Scientist: A phenylalanine stands out on the helical face of our target, a phosphotransferase from a Dehalococcoidia bacterium, with nonpolar side chains and arginines around it. The binder is a 90-residue minibinder.

The target sequence is: MTMDSRDIDLETLEKLGEGYEAEIFAWEDGQALRLFREGHERNVEPERIAIPAAIAGGIPAPRIGEPLHVAGREGTVMERIDGENLLDLVGRKPWFMTREAWETGKIHAQLNALPAPDGLATVHERVREWIGNVEVPPHLTDVAEETLAELEGGDRFCHSDFHPGNILLEPGGRRVVIDWGFCAAGPLESDVARSVALLRLGEPLDPSPAMRVITRLFRPLAAFVYLRGYQLVAPVDMPLMWRWVIVRAIEHLAIVRAISPPDADIPDPVEDVEQLIAHARRRLGTRS

The starting binder is: MDEKLVKRGGDLMTDIMDIYMDAKSLDEVKKLIKELLNKNKEEFKLAFKVTNKVFKGKGVKFNEENALDDFIKLFIKEKGVDEEYLKKKS

Here is the predicted structure of the unmutated complex.
């Protein structure tokens, strides 16, 4: 089947959302168009591998159609999910924070129980790419490389961006996982550690003073409840997970520095990253 | 000034979660959190204020007299982190 090519003025399409790698537009017949940004074409194939494998393994994800080209960019037509992401839901209704962190952990464990499909990069490869292509302080680069060299690979299905912002809740209660472009093969602890880093280090865009306080106080609780939800479904090797947190915190610094919009008031996370590394080291030093 | 207290409150929440990760029983959790509360009263007052604001209208009101038991009941015990959960970690 040949790839369709459309010359459409994107300003005529209703924009449903966006992220670092792609924009989402309303499309024909109640579908959505996921249109990758220029320079992010490398994430097209991983997504196309990952989504069918996830669905086959029982993980709700948007069904995808054939590739197509729109306005000179690569895209995929996909199922439109009529739902709100869990992070926005909790922003409006903070009393649901523990429920949604719990459910996020449970779904994540179900995904990580699956073998990674053939054709995905390894977690090691993905981490090295981020840290190697973005300016990170050399002492942190050294720590990440030394720690990563000690860590074993694996063959579990890792999302690599699994957090409440990538889960949509439909009115009927179905929770649908989105943004599969960073999927990789690795040990489940590497993926848990990425989610812990995302939850512990996340910042809202342009926060009000109240939002800043709420985020700072509740980030550790959200990460804990996520982990407990995960652990009710599958065991986690906690020392291994904390070793991965060291690596994933440094990767997170690289990602934030690479993706932060220049006019957004997003603090550089280097101090928070060093504090999370220190916390991980404390956990490793106290486990005996 | 407010930022420093907020940061210490987040660190306190991290310490509470570490207690739950390490403890061998709920009795040990209660003991260790009581010790932490006694050492960090200003940080706990902030946590109570924010939690009460978050749960406004849900019938939950934390204070120094009920806070440990109600926090455990609301956030920890009802999310499966009781003694049965502690036995499962490995």
């Amino acid at each position: 089947m040949t790839m369709d090519s459309r010359d459409i003025d994107l300003e005529t399409l209703e924009k449903l959302g966006e992220g670092y790698e792609a924009e989402i537009f309303a499309w024909e017949d109640g579908q959505a168009l996921r249109l990758f940004r220029e320079g992010h074409e490398r994430n097209v194939e991983p997504e196309r591998i990952a989504i069918p494998a996830a669905i086959a393994g029982g993980i709700p994800a948007p069904r995808i159609g054939e590739p197509l080209h729109v306005a000179g960019r690569e895209g995929t037509v996909m199922e439109r999910i009529d739902g709100e992401n869990l992070l926005d839901l909790v922003g409006r209704k903070p009393w649901f924070m523990t429920r949604e962190a719990w459910e996020t952990g449970k779904i994540h464990a179900q995904l990580n129980a699956l073998p990674a499909p053939d054709g995905l990069a390894t977690v090691h490869e993905r981490v090295r790419e981020w840290i190697g292509n973005v300016e990170v302080p050399p002492h942190l680069t050294d720590v990440a490389e030394e720690t990563l060299a000690e860590l074993e690979g694996g063959d579990r299905f890792c999302h690599s961006d699994f957090h409440p912002g990538n889960i949509l809740l439909e009115p009927g209660g179905r929770r649908v996982v989105i943004d599969w472009g960073f999927c990789a093969a690795g040990p489940l602890e590497s993926d848990v550690a990425r989610s812990v880093a995302l939850l512990r280090l996340g910042e809202p865009l342009d926060p009000s003073p109240a939002m800043r306080v709420i985020t700072r106080l509740f980030r550790p609780l959200a990460a804990f409840v996520y982990l407990r939800g995960y652990q009710l479904v599958a065991p986690v090797d906690m020392p291994l997970m904390w070793r991965w947190v060291i690596v994933r915190a440094i990767e997170h610094l690289a990602i934030v520095r690479a993706i932060s919009p220049p006019d957004a008031d997003i603090p550089d996370p280097v101090e928070d990253v060093e504090q999370l590394i220190a916390h991980a080291r404390r956990r490793l030093g106290t486990r005996s | 000034m407010d930022e420093k207290l907020v940061k210490r409150g987040g660190d306190l929440m991290t310490d509470i979660m570490d207690i739950y990760m390490d403890a061998k029983s709920l009795d040990e959790v209660k003991k260790l959190i009581k010790e932490l509360l006694n050492k960090n009263k200003e940080e706990f007052k902030l946590a109570f204020k924010v939690t009460n604001k978050v749960f406004k209208g849900k019938g939950v009101k934390f204070n120094e007299e009920n806070a440990l038991d109600d926090f455990i009941k609301l956030f920890i015990k009802e999310k499966g982190v009781d003694e049965e959960y502690l036995k499962k970690k490995s």

Colleague: Every complex we discuss is a computed model, and every outcome is a prediction drawn from such models, with nothing measured. Each substitution is made in the current lead and compared with it.

Scientist: The first step is Met13Arg. In the binder's first helix, Met13 rests against target Pro220 and Leu221. What does arginine do?

Colleague: It is predicted to be damaging, so methionine stays. The binder shifts, and Arg13 forms a salt bridge with target Asp272 and a hydrogen bond to the Arg200 backbone, but also sits near the positive Arg216. Binder Leu46 and Val50 lose target Leu217 and Phe218, respectively. Repulsion and disturbed packing probably outweigh the new polar contacts.

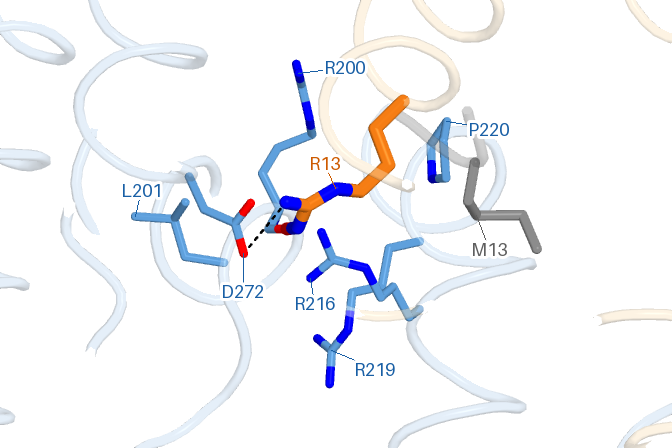
Met13Arg near target Arg200, Arg216, Pro220 and Asp272, with the old binder laid onto the new pose, the old side chain gray, the new one orange and target residues blue. Throughout, dashed lines are the polar contacts of just the one model drawn; the text goes by what most predictions agree on, which may be fewer bonds.

Scientist: Lys7, in the same helix, only grazes target Glu271 and Gln275. How does Lys7Glu fare?

Colleague: It scores above the starting design and becomes the current lead. Glu7 lightly touches target Arg216. Elsewhere, binder Met13 gains target Leu217, and binder Asp82 pairs with target Arg228, which loses its hydrogen bond to binder Tyr85. A negative charge may suit the surroundings of Arg216 better than a positive one, though the direct contact is faint.

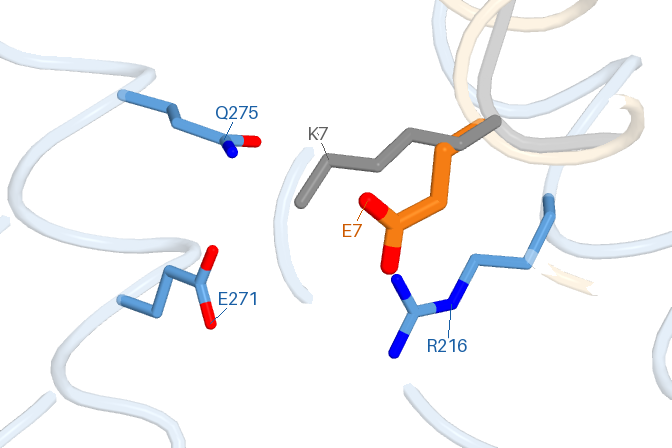
Lys7Glu with target Arg216, Glu271 and Gln275.

Scientist: In the binder's third helix, Thr51 just reaches target Phe218. What about Thr51Tyr?

Colleague: The prediction is essentially unchanged, and the lead keeps threonine. Tyr51 lies against target Leu217, Phe218 and Leu221 and hydrogen bonds to the Leu217 backbone. However, binder Met13 loses Phe218 and the Asp82 salt bridge goes, so gains and losses may cancel.

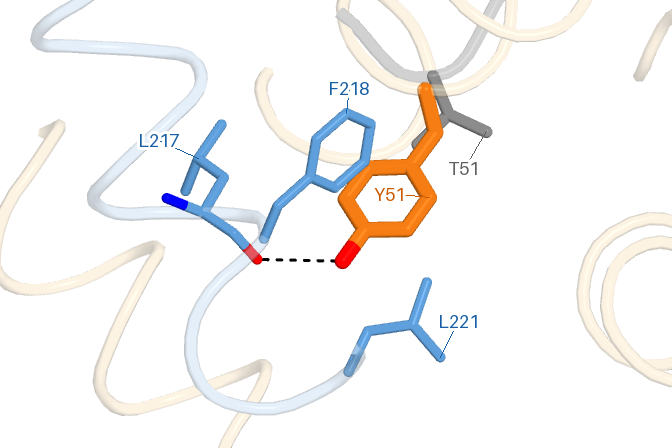
Thr51Tyr beside target Leu217, Phe218 and Leu221.

Scientist: Val81, in a binder loop, brushes target Trp102, Phe224, Val225 and Arg228. How does Val81Ile compare?

Colleague: It scores about level with the current lead and is not carried forward. The larger isoleucine settles against Trp102, Val225 and Arg228, while binder Asp82 loses its salt bridge to that arginine. This looks like one interaction traded for another.

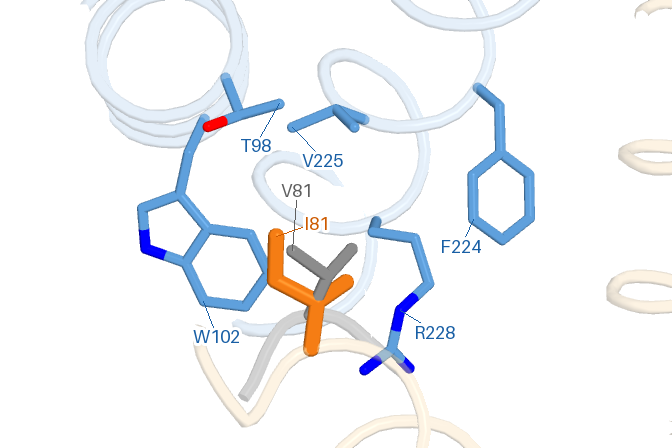
Val81Ile among target Trp102, Phe224, Val225 and Arg228.

Scientist: Back in the first helix, binder Val6 sits against target Val213 and Arg216. What happens with Val6Gly?

Colleague: That variant scores below the lead, so valine remains. Gly6 hardly reaches either residue, and a new salt bridge from binder Glu3 to target Arg212 does not make up the difference. The likely cost is lost nonpolar packing, and glycine's flexibility may also destabilize the helix.

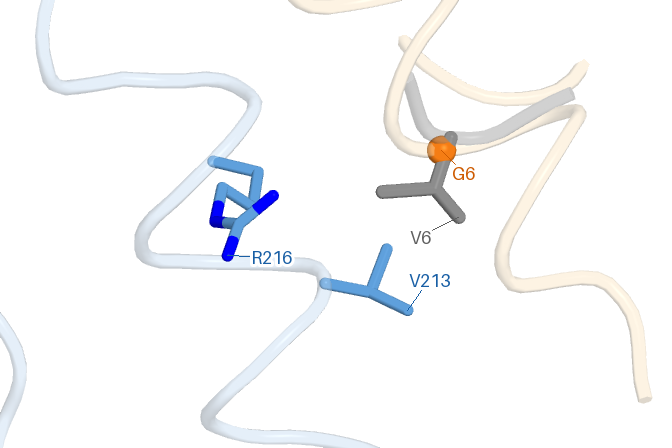
Val6Gly opposite target Val213 and Arg216.

Scientist: Lys88, in the binder's fifth helix, leans on target Leu232 and hydrogen bonds to its backbone. And Lys88Leu?

Colleague: It is predicted to be tolerated, with no gain, and the lead stands. Leu88 makes no lasting contact with the target, which suggests that the lysine's interactions at this edge contribute little.

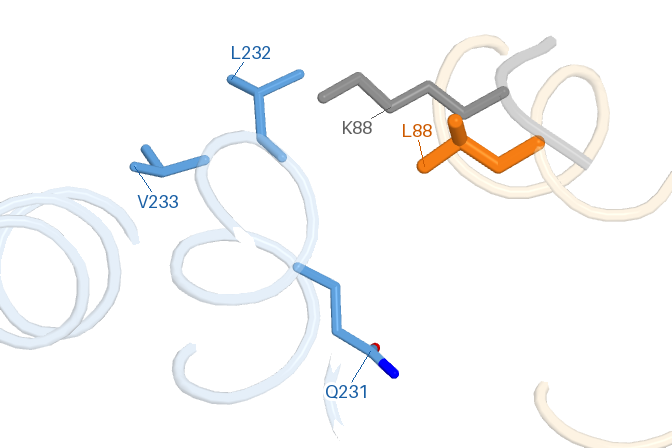
Lys88Leu with target Gln231, Leu232 and Val233.

Scientist: The next step is Ala47Trp in the third helix, where alanine has only a glancing contact with target Leu217. What is the result?

Colleague: The two designs score about the same, so alanine is retained. Despite its size, Trp47 only skims target Leu217 and Phe218. A large ring presumably offers little unless it becomes buried against the target.

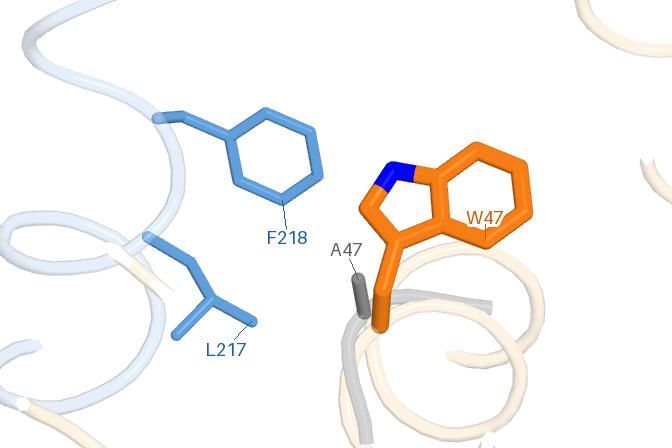
Ala47Trp near target Leu217 and Phe218.

Scientist: Gly9, in the binder's first helix, also just reaches target Leu217. What does Gly9Ala do?

Colleague: The predicted effect is neutral, and it is not adopted. The added methyl group rests on Leu217, with other contacts unchanged. Alanine suits both a helix and a nonpolar neighbor, but the extra surface may be too small to matter.

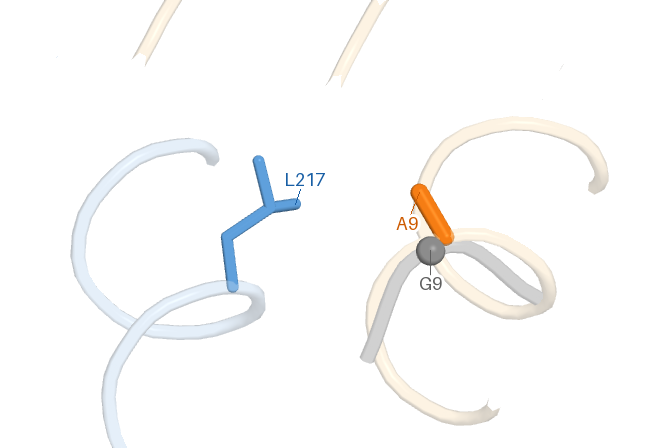
Gly9Ala beside target Leu217.

Scientist: Further along that helix, Tyr20 lies against target Phe224 and has a backbone hydrogen bond with Arg228. How about Tyr20Ile?

Colleague: Isoleucine is predicted to be tolerated, though tyrosine stays in the lead. Ile20 keeps the Phe224 contact without the hydrogen bond. Nonpolar bulk seems sufficient here, whether aromatic or not.

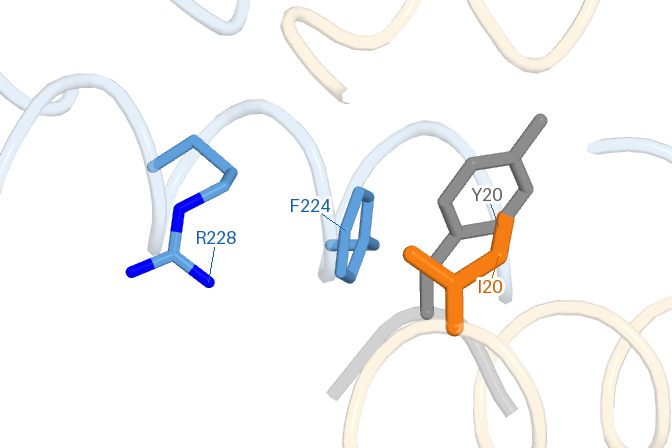
Tyr20Ile with target Phe224 and Arg228.

Scientist: In the current lead, binder Met13 touches target Leu217, Phe218 and Pro220. Where does Met13Gln rank?

Colleague: It scores below the lead and is set aside. Gln13 holds on to Pro220 alone. Glutamine is close to methionine in size, but its amide is costly to bury among nonpolar groups. Together with the arginine result, this suggests that the position favors a hydrophobic side chain.

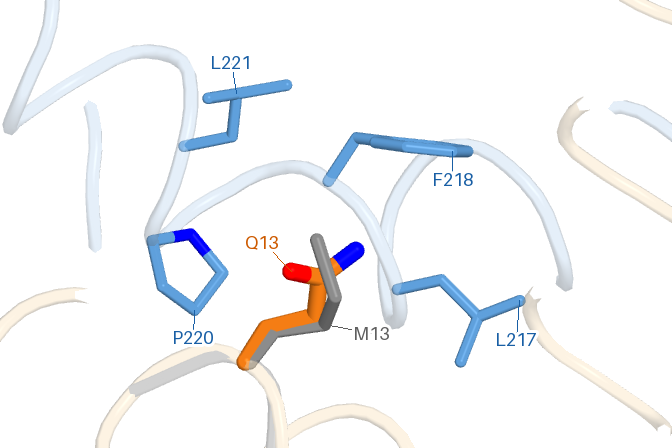
Met13Gln among target Leu217, Phe218, Pro220 and Leu221.

Scientist: Leu46, in the binder's third helix, presses against target Leu217. What follows from Leu46Tyr?

Colleague: This substitution is predicted to be damaging, and leucine is kept. Tyr46 meets target Val213 instead, while binder Tyr20 and Asp82 lose their polar links to target Arg228. Those links also disappear in the tolerated Tyr20Ile, so the likelier cause is that the long, flat ring cannot reproduce leucine's fit against Leu217.

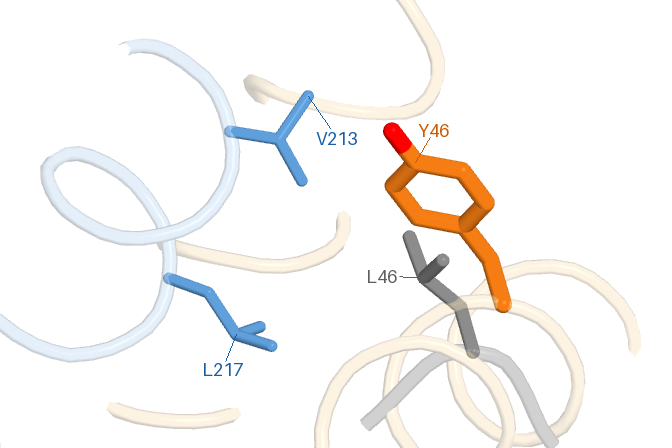
Leu46Tyr near target Val213 and Leu217.

Scientist: Lys79, in the binder's fourth helix, has no stable target contact in the current lead. What about Lys79Ala?

Colleague: It is predicted to be strongly advantageous, and this variant, still carrying Glu7, becomes the current lead. Ala79 and binder Val81 now meet target Phe224. Binder Phe75 gains target Phe218, and binder Gly80 makes a backbone hydrogen bond with target Arg228, which gives up its links to Tyr20 and Asp82. Removing a positive charge near a nonpolar patch and an arginine plausibly lets this whole segment settle onto the target.

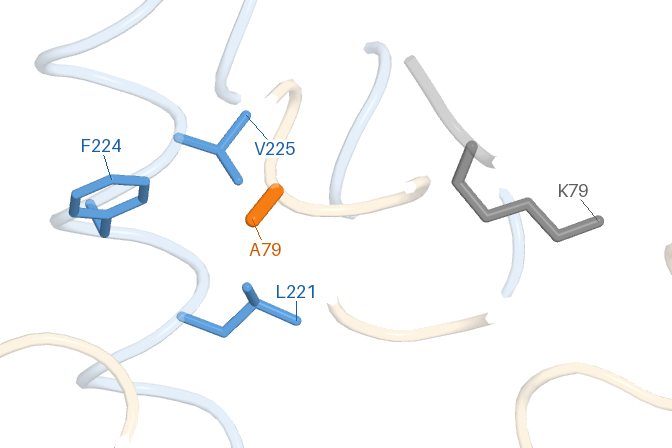
Lys79Ala with target Leu221, Phe224 and Val225, the old binder overlaid on the new pose.

Scientist: Asp22, in the binder's first helix, forms a salt bridge with target Arg283. How does Asp22Glu do?

Colleague: It scores on a par with the lead, which keeps aspartate. Glu22 preserves the salt bridge and also lies along the arginine. Either length of acidic side chain appears able to reach this flexible partner.

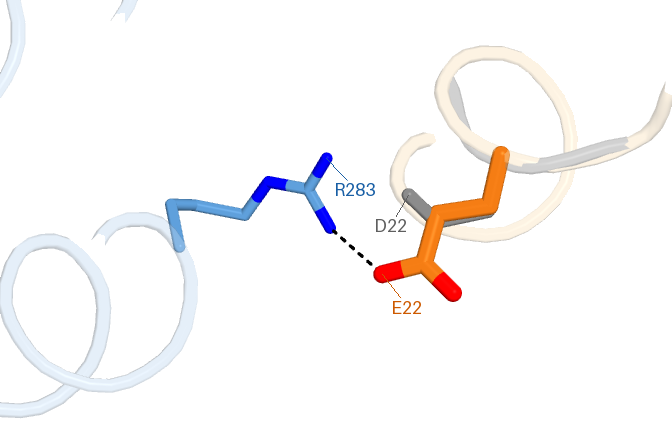
Asp22Glu beside target Arg283.

Scientist: Binder Ala79 now sits on target Phe224. What happens with Ala79Trp?

Colleague: Tryptophan is predicted to be tolerated but does not displace alanine. It spreads across target Thr98, Trp102, Leu221, Val225 and Arg228, with a backbone hydrogen bond to that arginine. In exchange, binder Phe55, Phe75 and Glu78 lose contacts with target Trp95, Phe218 and Thr98, respectively. Since small and large side chains fare alike, the earlier gain probably owes more to losing lysine's charge than its bulk.

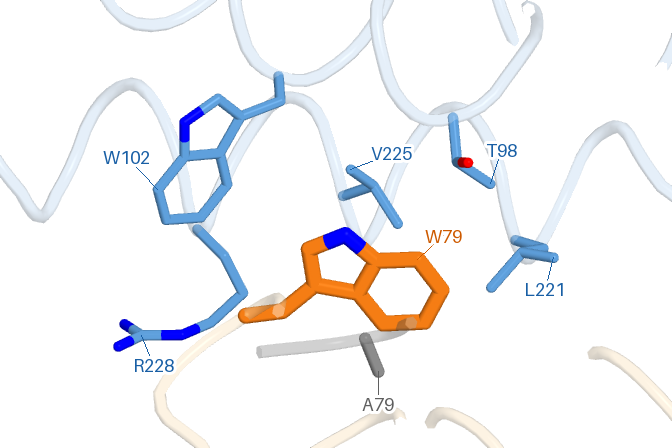
Ala79Trp among target Thr98, Trp102, Leu221, Val225 and Arg228, the old binder overlaid on the new pose.

Scientist: Gly57, in the binder's third helix, grazes target Trp95. And Gly57Gln?

Colleague: No real change is predicted, so glycine stays. Gln57 lies against Trp95, and binder Val54 gains that tryptophan while losing target Phe218. The packing seems merely to be redistributed.

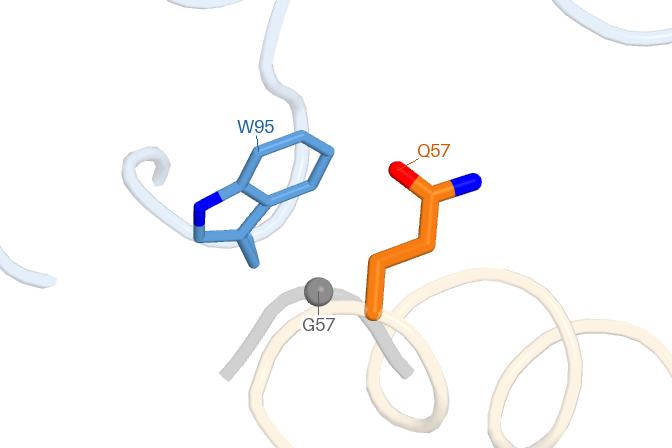
Gly57Gln next to target Trp95.

Scientist: Phe75, in the binder's fourth helix, contacts target Phe218 and Leu221. How does Phe75Val compare?

Colleague: It scores about even with the current lead and is not taken up. Val75 has no persistent target contact, and the contacts do not explain why losing the ring costs so little.

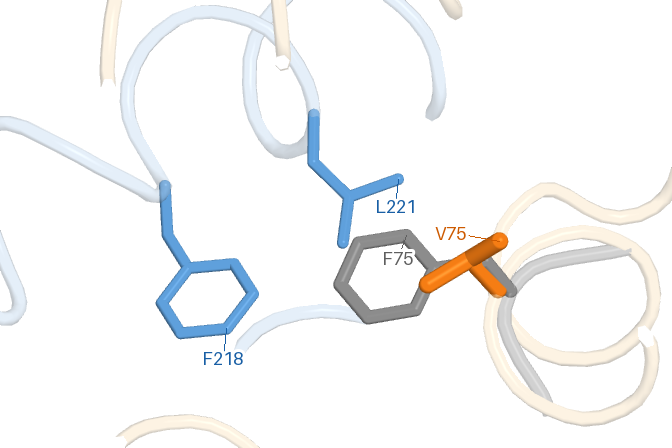
Phe75Val with target Phe218 and Leu221.

Scientist: Asp18, in the binder's first helix, touches and hydrogen bonds to target His279 and forms a salt bridge with Arg283. What does Asp18Ile do?

Colleague: It is predicted to be severely damaging, so aspartate remains. The binder shifts, bringing Ile18 onto target Phe224 and pulling binder Met13 off target Leu217 and Pro220. Isoleucine's side chain can make neither polar interaction, so the aspartate probably helps hold this helix in register.

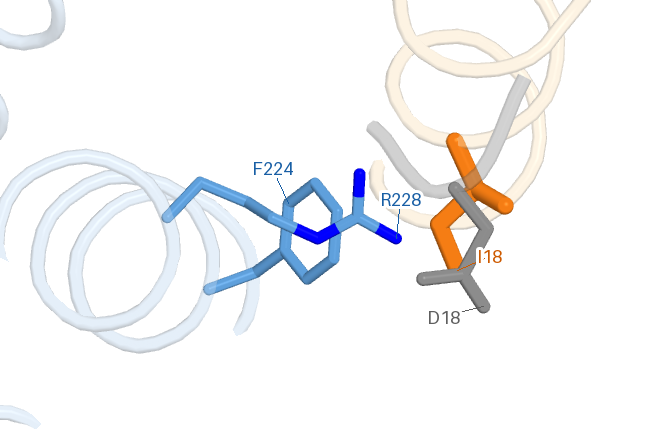
Asp18Ile near target Phe224 and Arg228, the old binder overlaid on the new pose.

Scientist: Which design ranks highest overall?

Colleague: The one carrying Lys7Glu and Lys79Ala. It scores far above the start, and its interface is predicted with confidence.

Its sequence is: MDEKLVERGGDLMTDIMDIYMDAKSLDEVKKLIKELLNKNKEEFKLAFKVTNKVFKGKGVKFNEENALDDFIKLFIKEAGVDEEYLKKKS

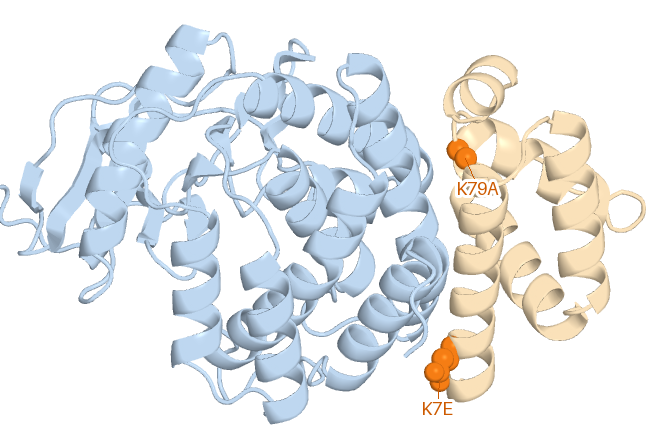
The whole final complex, with the target pale blue, the binder pale orange and the side chains from Lys7Glu and Lys79Ala as orange spheres.

Scientist: So what does this target want from a binder?

Colleague: The predictions favor a nonpolar center with matched charges at its edge. Binder Val6 covers target Val213, Met13 covers Leu217, Phe218 and Pro220, and Leu46 fits against Leu217. Binder Met17, Met21, Val50 and Val54 extend that surface, though no step tests them. At the edge, binder Asp18 is favored opposite target His279 and Arg283, either acid serves at position 22, and glutamate is preferred to lysine at 7. Near target Phe224, binder position 79 does better uncharged, whether as alanine or tryptophan.

The predictions argue against polar or charged side chains at binder position 13, glycine at 6, tyrosine at 46, and especially lysine at 79 or isoleucine at 18. Extra bulk at 9, 47, 51, 57 or 81 is tolerated, but brings no predicted gain even where it adds contacts.